Designing an antibody Fv against a chromodomain of human CHD2

How can a binder cover greasy side chains while also satisfying the charges right beside them? This site on the chromodomain of human chromodomain-helicase-DNA-binding protein 2 (CHD2) poses that problem: its strands and helices mix leucine, isoleucine and aromatic rings with lysines and carboxylates. All the structures and binding outcomes here come from computation, and none has been measured.

Target sequence: ETIEKVLDSRLGKKGATGASTTVYAIEANGDPSGDFDTEKDEGEIQYLIKWKGWSYIHSTWESEESLQQQKVKGLKKLENFKKKEDEIKQWLG

Starting Fv: VH: QVQLVQSGAEVKKPGASVKVSCKASGYTSKYLLFNWMRQAPGQGLEWMGWILINNGGTTYADKFQGRVTFTLDTSISTAYMELSRLRSDDTAVYYCARSHLFQIIFHYWGQGTLVTVSS VL: DVVMTQSPLSLPVTLGQPASISCRSSQSLVDSDGDTDLHWYLQKPGQSPQLLIYLVSNRASGVPDRFSGSGSGTDFTLKISRVEAEDVGVYYCMQGLHAPYTFGQGTKLEIK

A model of the two together, with the target as the first chain:
């Protein structure tokens, strides 16, 4: 699989990633990170990935570690996304 | 599925203000923008600016700076565009469209709002 | 401001024949990811614009494969391999890299 674009980041409930996080799946079953409680649940940084060759509704939340372990193509786009986020963090508050 | 529904047509006199709403449904993201465009009768498309859903930050095209204000009501997923000191050449269809802050592509457009400015 | 120039502005076409629309930008549209931020929209009569092609050559969802885009740097082309009646409308190229984001003047495609 190839990253077309990184759309967003979040602190999400650990394991609330992959196919259960598509727009389609969330509309059908709810967000698996929706009941995340920072005092009770382990968290992780997750990125919303638009996949090349797949429509927007098939975008998924993924951890950076999982993307690296799967050796997905286009990880430079994740690095560029993180730089853009860092550059605008003070403006986003 | 993303839908953008705009408020209805308006008729205004020169010097007045108009406020157009654009209600979005579907997913949200901290990098989503509401963009505003307009199209005068028989003319092309003109970008007016955007507002960032996350914090209400705005960018206005220079042509409209000082006359246009974008606002949000995030509780109802609605963006607003207010254009003041209207002139007859502000007569146009006004469109909202969503894009990403890092990638300005208009995948989804509102249906348009005709604003007519006449004495 | 980046100026987007389309050619032709009026394009009468016989049904079933190919059509080609040119767009030129006054500046390079290549972004920091190496993507080229040139997009095409179709505005059918009485409708809002709709996305056809994004990032030069990617068809938007639901767009037939008779539509294709190509180009690099500053020169871009939209092609329709076989024009159908439903293709009537005004085609706009747009650059999405440098605010203010700008559209070409439009190309009105008509069936003759």
């Amino acid at each position: 699989e190839t990253i077309e674009k990184v759309l967003d980041s979040r602190l999400g409930k650990k394991g609330a990633t992959g196919a259960s996080t598509t727009v389609y799946a969330i509309e059908a079953n709810g967000d698996p990170s929706g009941d995340f409680d920072t005092e009770k649940d382990e968290g992780e940084i997750q990125y919303l990935i638009k996949w090349k060759g797949w429509s927007y509704i098939h975008s998924t939340w993924e951890s950076e570690e999982s993307l690296q372990q799967q050796k997905v193509k286009g990880l430079k786009k994740l690095e560029n996304f993180k730089k853009k986020e860092d550059e605008i963090k003070q403006w986003l508050g | 599925q993303v839908q953008l529904v705009q408020s209805g047509a308006e008729v205004k006199k020169p010097g007045a203000s108009v406020k157009v709403s654009c209600k979005a449904s579907g997913y949200t993201s901290k990098y989503l923008l509401f963009n505003w465009m307009r199209q005068a009768p028989g003319q092309g498309l003109e970008w007016m600016g955007w507002i960032l859903i996350n914090n209400g930050g705005t960018t206005y095209a220079d042509k409209f700076q000082g006359r246009v204000t974008f606002t949000l009501d995030t509780s109802i997923s609605t963006a607003y565009m207010e254009l003041s000191r209207l002139r007859s050449d502000d007569t146009a269809v006004y469109y909202c469209a969503r894009s990403h802050l890092f990638q300005i592509i208009f995948h989804y457009w509102g249906q348009g709002t005709l604003v007519t400015v006449s004495s | 401001d980046v100026v987007m120039t389309q050619s032709p502005l009026s394009l009468p076409v016989t049904l079933g024949q190919p059509a080609s629309i040119s767009c030129r930008s006054s500046q390079s549209l290549v972004d920091s990811d190496g993507d080229t931020d040139l997009h095409w929209y179709l505005q059918k009569p009485g409708q809002s614009p709709q996305l056809l092609i994004y990032l030069v050559s990617n068809r938007a969802s639901g767009v037939p494969d008779r539509f294709s885009g190509s180009g690099s740097g500053t020169d871009f082309t939209l092609k329709i391999s076989r024009v159908e009646a439903e293709d009537v409308g005004v085609y706009y190229c747009m650059q999405g890299l440098h605010a203010p984001y700008t559209f070409g003047q439009g190309t009105k495609l008509e069936i003759k």

Binder residues are marked heavy or light, and all others belong to the target. Numbering runs sequentially along each chain, with no antibody scheme. Each round mutates the current lead, initially the starting Fv, and is judged against it.

1. What does heavy T28L/Q103L do? Prediction: The modelled interaction gets stronger, and this becomes the current lead. In CDR-H3, heavy Gln103 lies against target Lys5, while leucine reaches both Lys5 and Leu7, plausibly burying more nonpolar surface. Heavy position 28 has no lasting contact before or after, but other CDR-H1 contacts rearrange, so neither mutation can take sole credit.

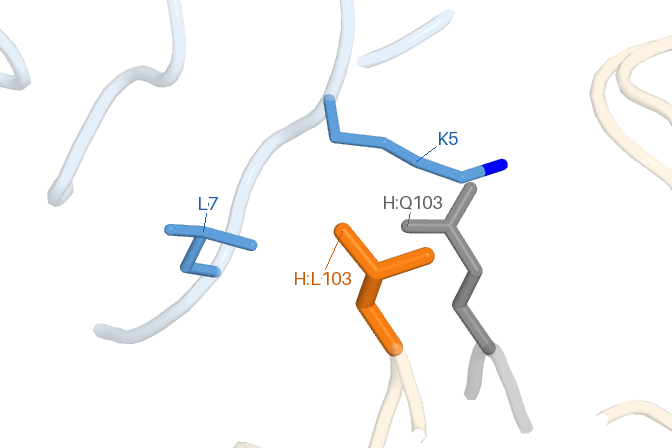
Heavy Q103L, with the old side chain in gray, the new one in orange, and target Lys5 and Leu7 in blue. Throughout, dashed lines are the polar contacts of just the one model drawn; the discussion ignores those that don't recur across predictions.

2. How does light S32D fare? Prediction: The modelled interaction is about the same, and the lead stays. This CDR-L1 serine only grazes target Asn80 and Lys84, whereas aspartate forms a salt bridge with Lys84. The cost of taking both charges from water may cancel their attraction.

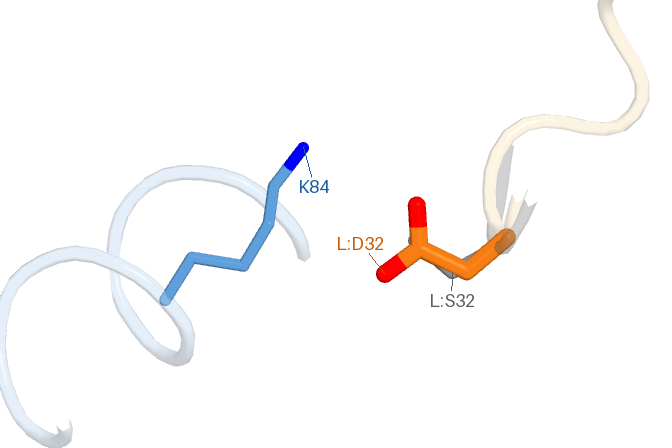
Light S32D beside target Lys84.

3. What follows from heavy Y31R? Prediction: Modelled strength hardly moves, so tyrosine stays. In CDR-H1, heavy Tyr31 rests against target Asp8, Phe81 and Glu85 and hydrogen-bonds to Glu85. Arginine makes a salt bridge with Glu85 and reaches Leu92 but leaves Phe81. Heavy Lys30 loses its own bridge to Glu85, so one ion pair seems to replace another.

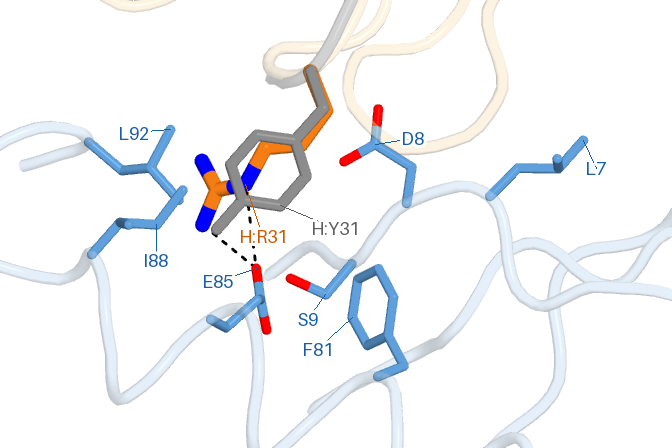
Heavy Y31R among target Asp8, Phe81, Glu85 and Leu92.

4. What happens with heavy H100N? Prediction: The modelled interaction gets weaker, and the mutation is dropped. Heavy His100 in CDR-H3 touches target Leu7 and Tyr56 and hydrogen-bonds to the latter. Asparagine stays against Leu7 and bonds to its backbone but gives up Tyr56, a likely source of the loss.

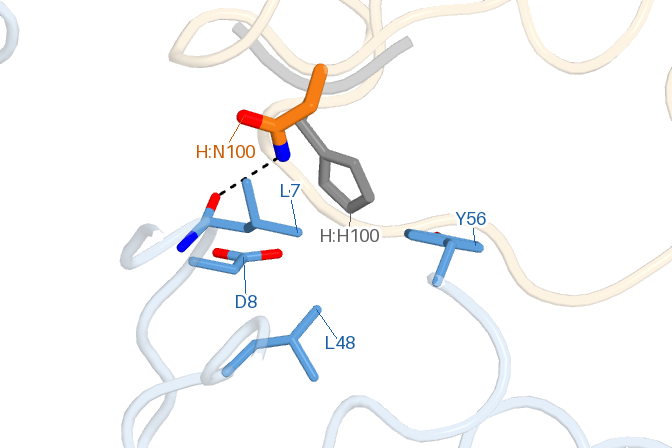
Heavy H100N with target Leu7, Asp8, Leu48 and Tyr56.

5. What does heavy N54V/F102K/L103T do? Prediction: The modelled interaction gets far weaker, and the lead stands. The variant cannot be placed reliably, so its contacts are unknown. In the lead, heavy Phe102 nestles against target Phe81, Lys84 and Ile88, heavy Leu103 covers Lys5 and Leu7, and heavy Asn54 has no regular partner. Removing nonpolar bulk and putting a positive charge near Lys84 could both hurt.

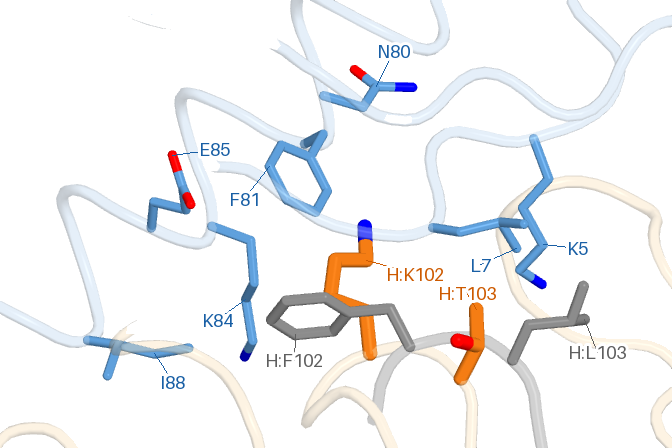
Heavy F102K/L103T with target Lys5, Leu7, Phe81, Lys84 and Ile88.

6. How does heavy Y31W/N54I/H107R compare? Prediction: A weaker modelled interaction results, and none is kept. Heavy Trp31 retains the hydrogen bond to target Glu85 and trades Phe81 for Ile88, Lys89 and Leu92. Heavy Ile54 finds no steady partner, and heavy Arg107 meets Tyr56 as histidine does, but heavy Tyr108 loses that contact. The wider reach of the indole does not ensure a gain.

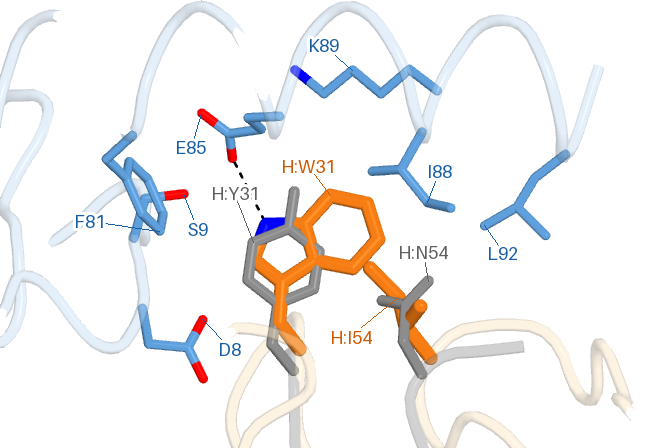
Heavy Y31W/N54I with target Phe81, Glu85, Ile88, Lys89 and Leu92.

7. What about heavy H107M with light D35Y/Y54M? Prediction: The modelled interaction weakens, leaving the lead in place. Light Asp35 in CDR-L1 pairs with target Lys5 and Lys77; tyrosine replaces those salt bridges with packing and bonds to the backbone of Glu4 and Lys5. In the framework, light Met54 loses tyrosine's hydrogen bond to Lys50, while heavy Met107 still touches Tyr56. Poorer partners for the lysines may explain the result.

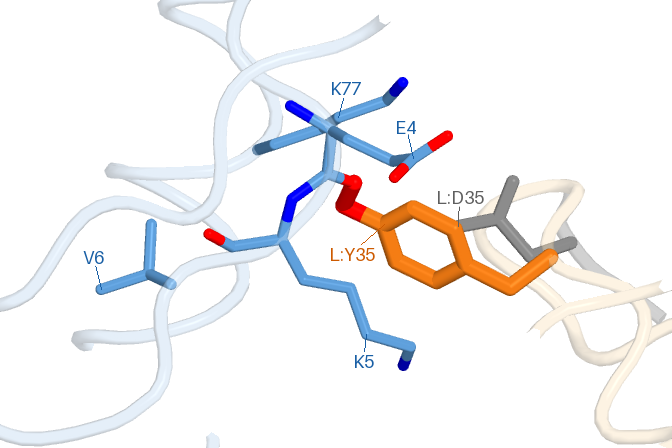
Light D35Y beside target Glu4, Lys5, Val6 and Lys77.

8. What comes of heavy S29T with light S32D/H98Q? Prediction: The modelled interaction gets stronger, and all three enter the current lead. Heavy Thr29 keeps serine's hydrogen bond to target Asp8 and contact with Trp61, and now also packs against Asp8, plausibly through its extra methyl group. Light Asp32 bridges to Lys84 and bonds through its backbone to Asn80, while light position 98 remains without steady contact. Light S32D was neutral alone, which suggests that the other mutations or the combination matter.

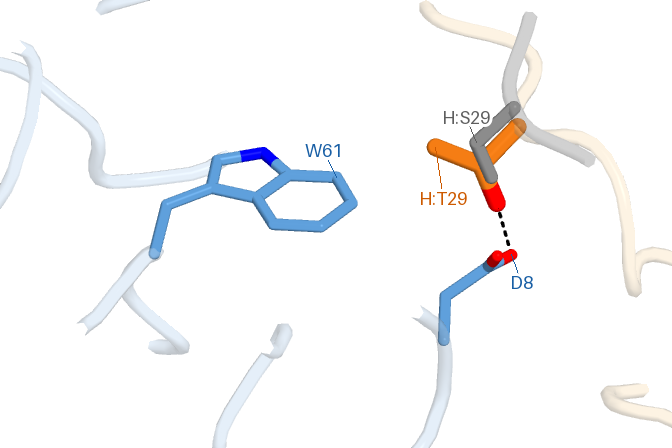
Heavy S29T with target Asp8 and Trp61.

9. How does heavy H100N behave in this lead? Prediction: The modelled interaction is essentially unchanged, and histidine stays. Asparagine again exchanges target Tyr56 for a bond to the Leu7 backbone. Here heavy His100 has no hydrogen bond to Tyr56 to lose, which may be why the swap costs less than in round 4.

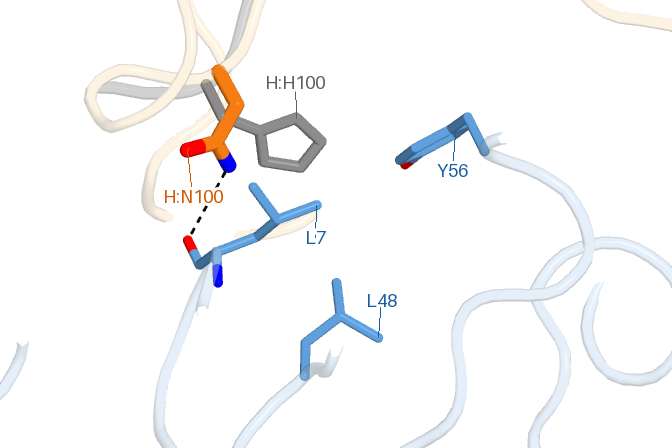
Heavy H100N near target Leu7, Leu48 and Tyr56.

10. What is the effect of heavy H107E? Prediction: The modelled interaction gets slightly stronger, and the mutation is carried forward. This CDR-H3 histidine leans on target Tyr56, which glutamate scarcely reaches. Heavy Arg98 now packs against Tyr56 and hydrogen-bonds to it, and light Tyr54 gains a bond to Glu4, so the benefit may be indirect.

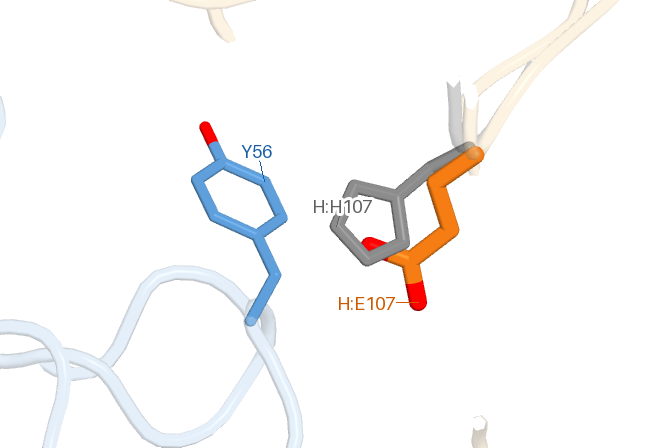
Heavy H107E beside target Tyr56.

11. How does heavy Y31W/L32N/L103R fare? Prediction: A slightly weaker modelled interaction leaves the lead as it is. Heavy Trp31 adds contacts with target Ile88, Lys89 and Leu92, while heavy position 32 only brushes Asp8 either way. Heavy Arg103 preserves the packing on Lys5 and Leu7 and pairs with Glu4, but it also approaches Lys50, where repulsion may offset the gains.

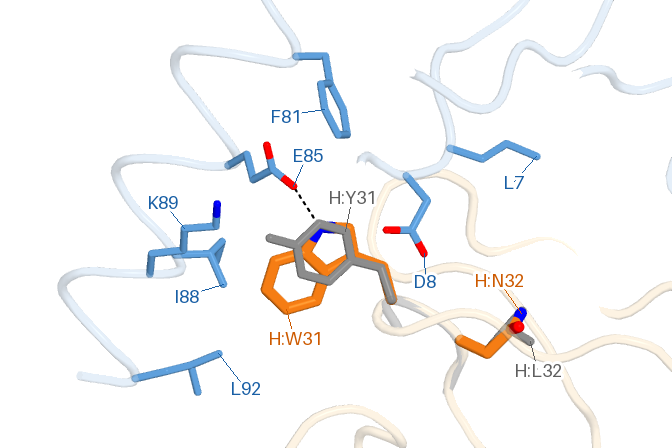
Heavy Y31W/L32N with target Asp8, Glu85, Ile88, Lys89 and Leu92.

12. What happens with heavy T29K/H100Y? Prediction: The modelled interaction becomes far weaker, and both are discarded. Heavy Lys29 still touches target Trp61 but loses threonine's hydrogen bond and packing at Asp8, despite its complementary charge. Heavy Tyr100 keeps histidine's partners, Leu7 and Tyr56. Heavy Tyr27 loses contacts with Arg10, Ile26 and Glu27, suggesting that the larger side chains disturb the seating of CDR-H1.

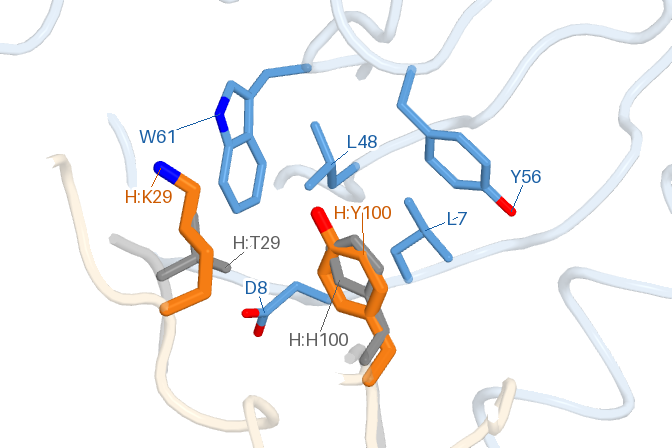
Heavy T29K/H100Y with target Leu7, Asp8, Tyr56 and Trp61.

13. What does heavy Y31W with light D33G do? Prediction: The modelled interaction gets weaker, so neither is kept. Light Asp33 forms a salt bridge with target Lys5, touches Lys77 and hydrogen-bonds to Asn80; glycine surrenders nearly all of this. Heavy Trp31 again spreads toward Leu92 and leaves Phe81. The missing carboxylate is a plausible cause, though it is not tested alone.

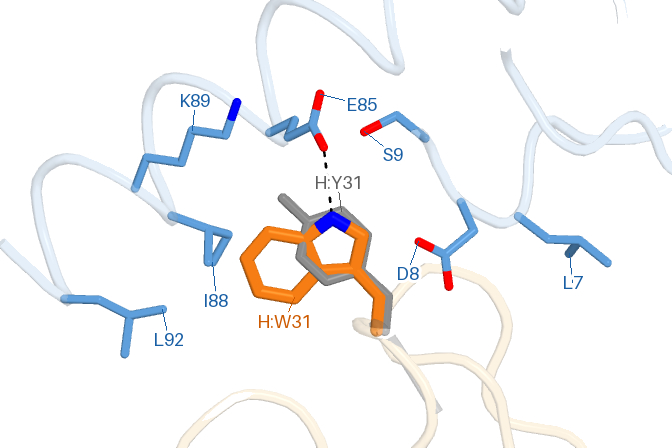
Heavy Y31W among target Asp8, Glu85, Ile88, Lys89 and Leu92.

14. What follows from heavy Y31K/R98L with light Y54N? Prediction: The lead stays, because the modelled interaction is far weaker. Heavy Lys31 pairs with target Asp8 but abandons Phe81 and Glu85, heavy Leu98 loses arginine's hold on Tyr56, and light Asn54 bonds to Glu4 but no longer to Lys50. The binder also shifts on the target, making the losses hard to apportion.

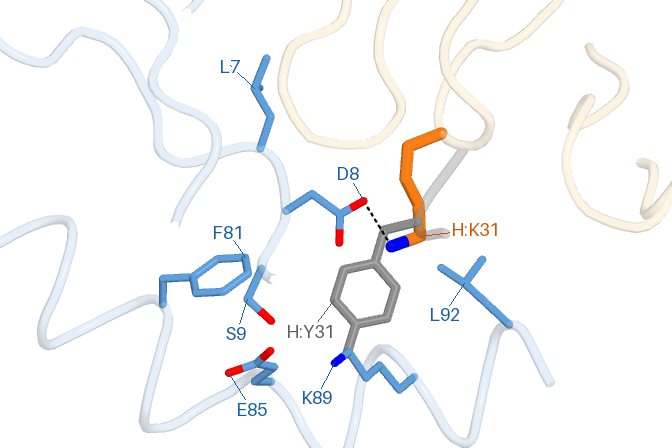
Heavy Y31K with target Asp8, Phe81, Glu85 and Leu92.

15. How does heavy L103D compare? Prediction: The modelled interaction gets far weaker, and leucine is retained. Aspartate gains a salt bridge with target Lys5 but loses leucine's contact with Leu7, and heavy Tyr27 loses its contacts with Arg10 and Ile26. This single mutation suggests that covering the nonpolar Leu7 is worth more than pairing with the charge beside it.

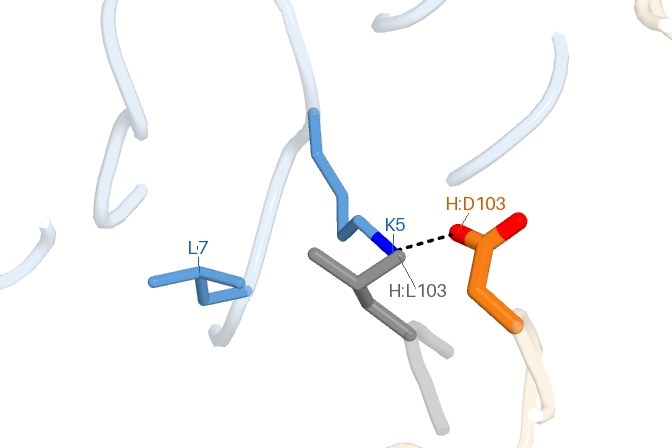
Heavy L103D beside target Lys5 and Leu7.

16. What is the effect of light D35E? Prediction: Modelled strength stays about level, and aspartate remains. The longer glutamate keeps the salt bridge to target Lys77 and moves the other from Lys5 to Lys52, while still touching Lys5. This lysine cluster appears to accept either acid.

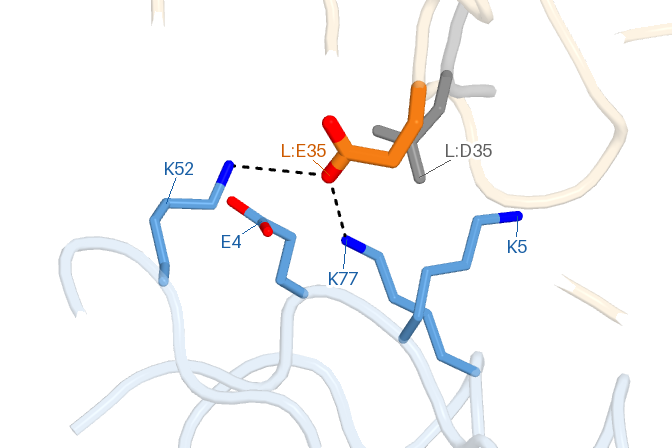
Light D35E with target Glu4, Lys5, Lys52 and Lys77.

The best design overall is the lead from round 10, carrying heavy T28L/S29T/Q103L/H107E and light S32D/H98Q. Its modelled interaction is far stronger than that of the starting Fv, and its interface is predicted with confidence.

Final Fv: VH: QVQLVQSGAEVKKPGASVKVSCKASGYLTKYLLFNWMRQAPGQGLEWMGWILINNGGTTYADKFQGRVTFTLDTSISTAYMELSRLRSDDTAVYYCARSHLFLIIFEYWGQGTLVTVSS VL: DVVMTQSPLSLPVTLGQPASISCRSSQSLVDDDGDTDLHWYLQKPGQSPQLLIYLVSNRASGVPDRFSGSGSGTDFTLKISRVEAEDVGVYYCMQGLQAPYTFGQGTKLEIK

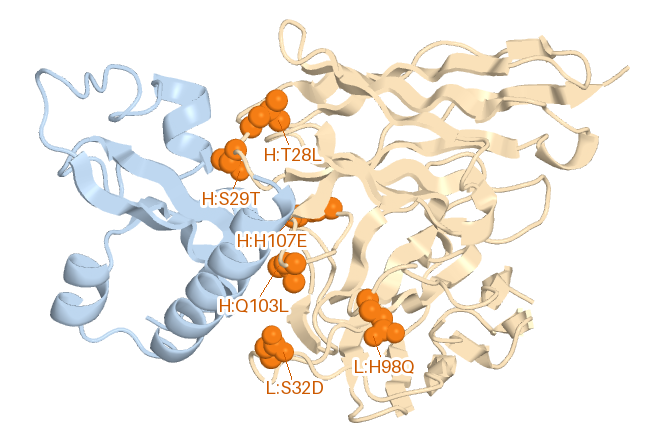
The whole final complex, with the target in pale blue, the binder in pale orange and the side chains that differ from the start as orange spheres.

What does this target want from a binder? The predictions favor nonpolar side chains in CDR-H3: heavy Leu103 over target Lys5 and Leu7, and heavy Phe102 against Phe81, Lys84 and Ile88. Heavy Arg98, His100 and Tyr108 hold Tyr56, with glutamate slightly preferred to histidine at heavy 107. In CDR-H1, the favored arrangement has a small hydroxyl side chain at heavy 29 for Asp8, heavy Tyr27 against Ile26 and Trp61, and heavy Lys30 and Tyr31 spanning Asp8 and Glu85. On the light chain, acids at 31, 33 and 35 meet target Lys5 and Lys77, and light Tyr54 bonds to Glu4 and Lys50.

The predictions argue most directly against aspartate at heavy 103. Combined mutations also caution against lysine at heavy 29, 31 or 102, and against removing the acids at light 33 or 35. Tryptophan at heavy 31 reaches more of the target but appears in no improved design, and a new salt bridge alone is no assurance of stronger predicted binding.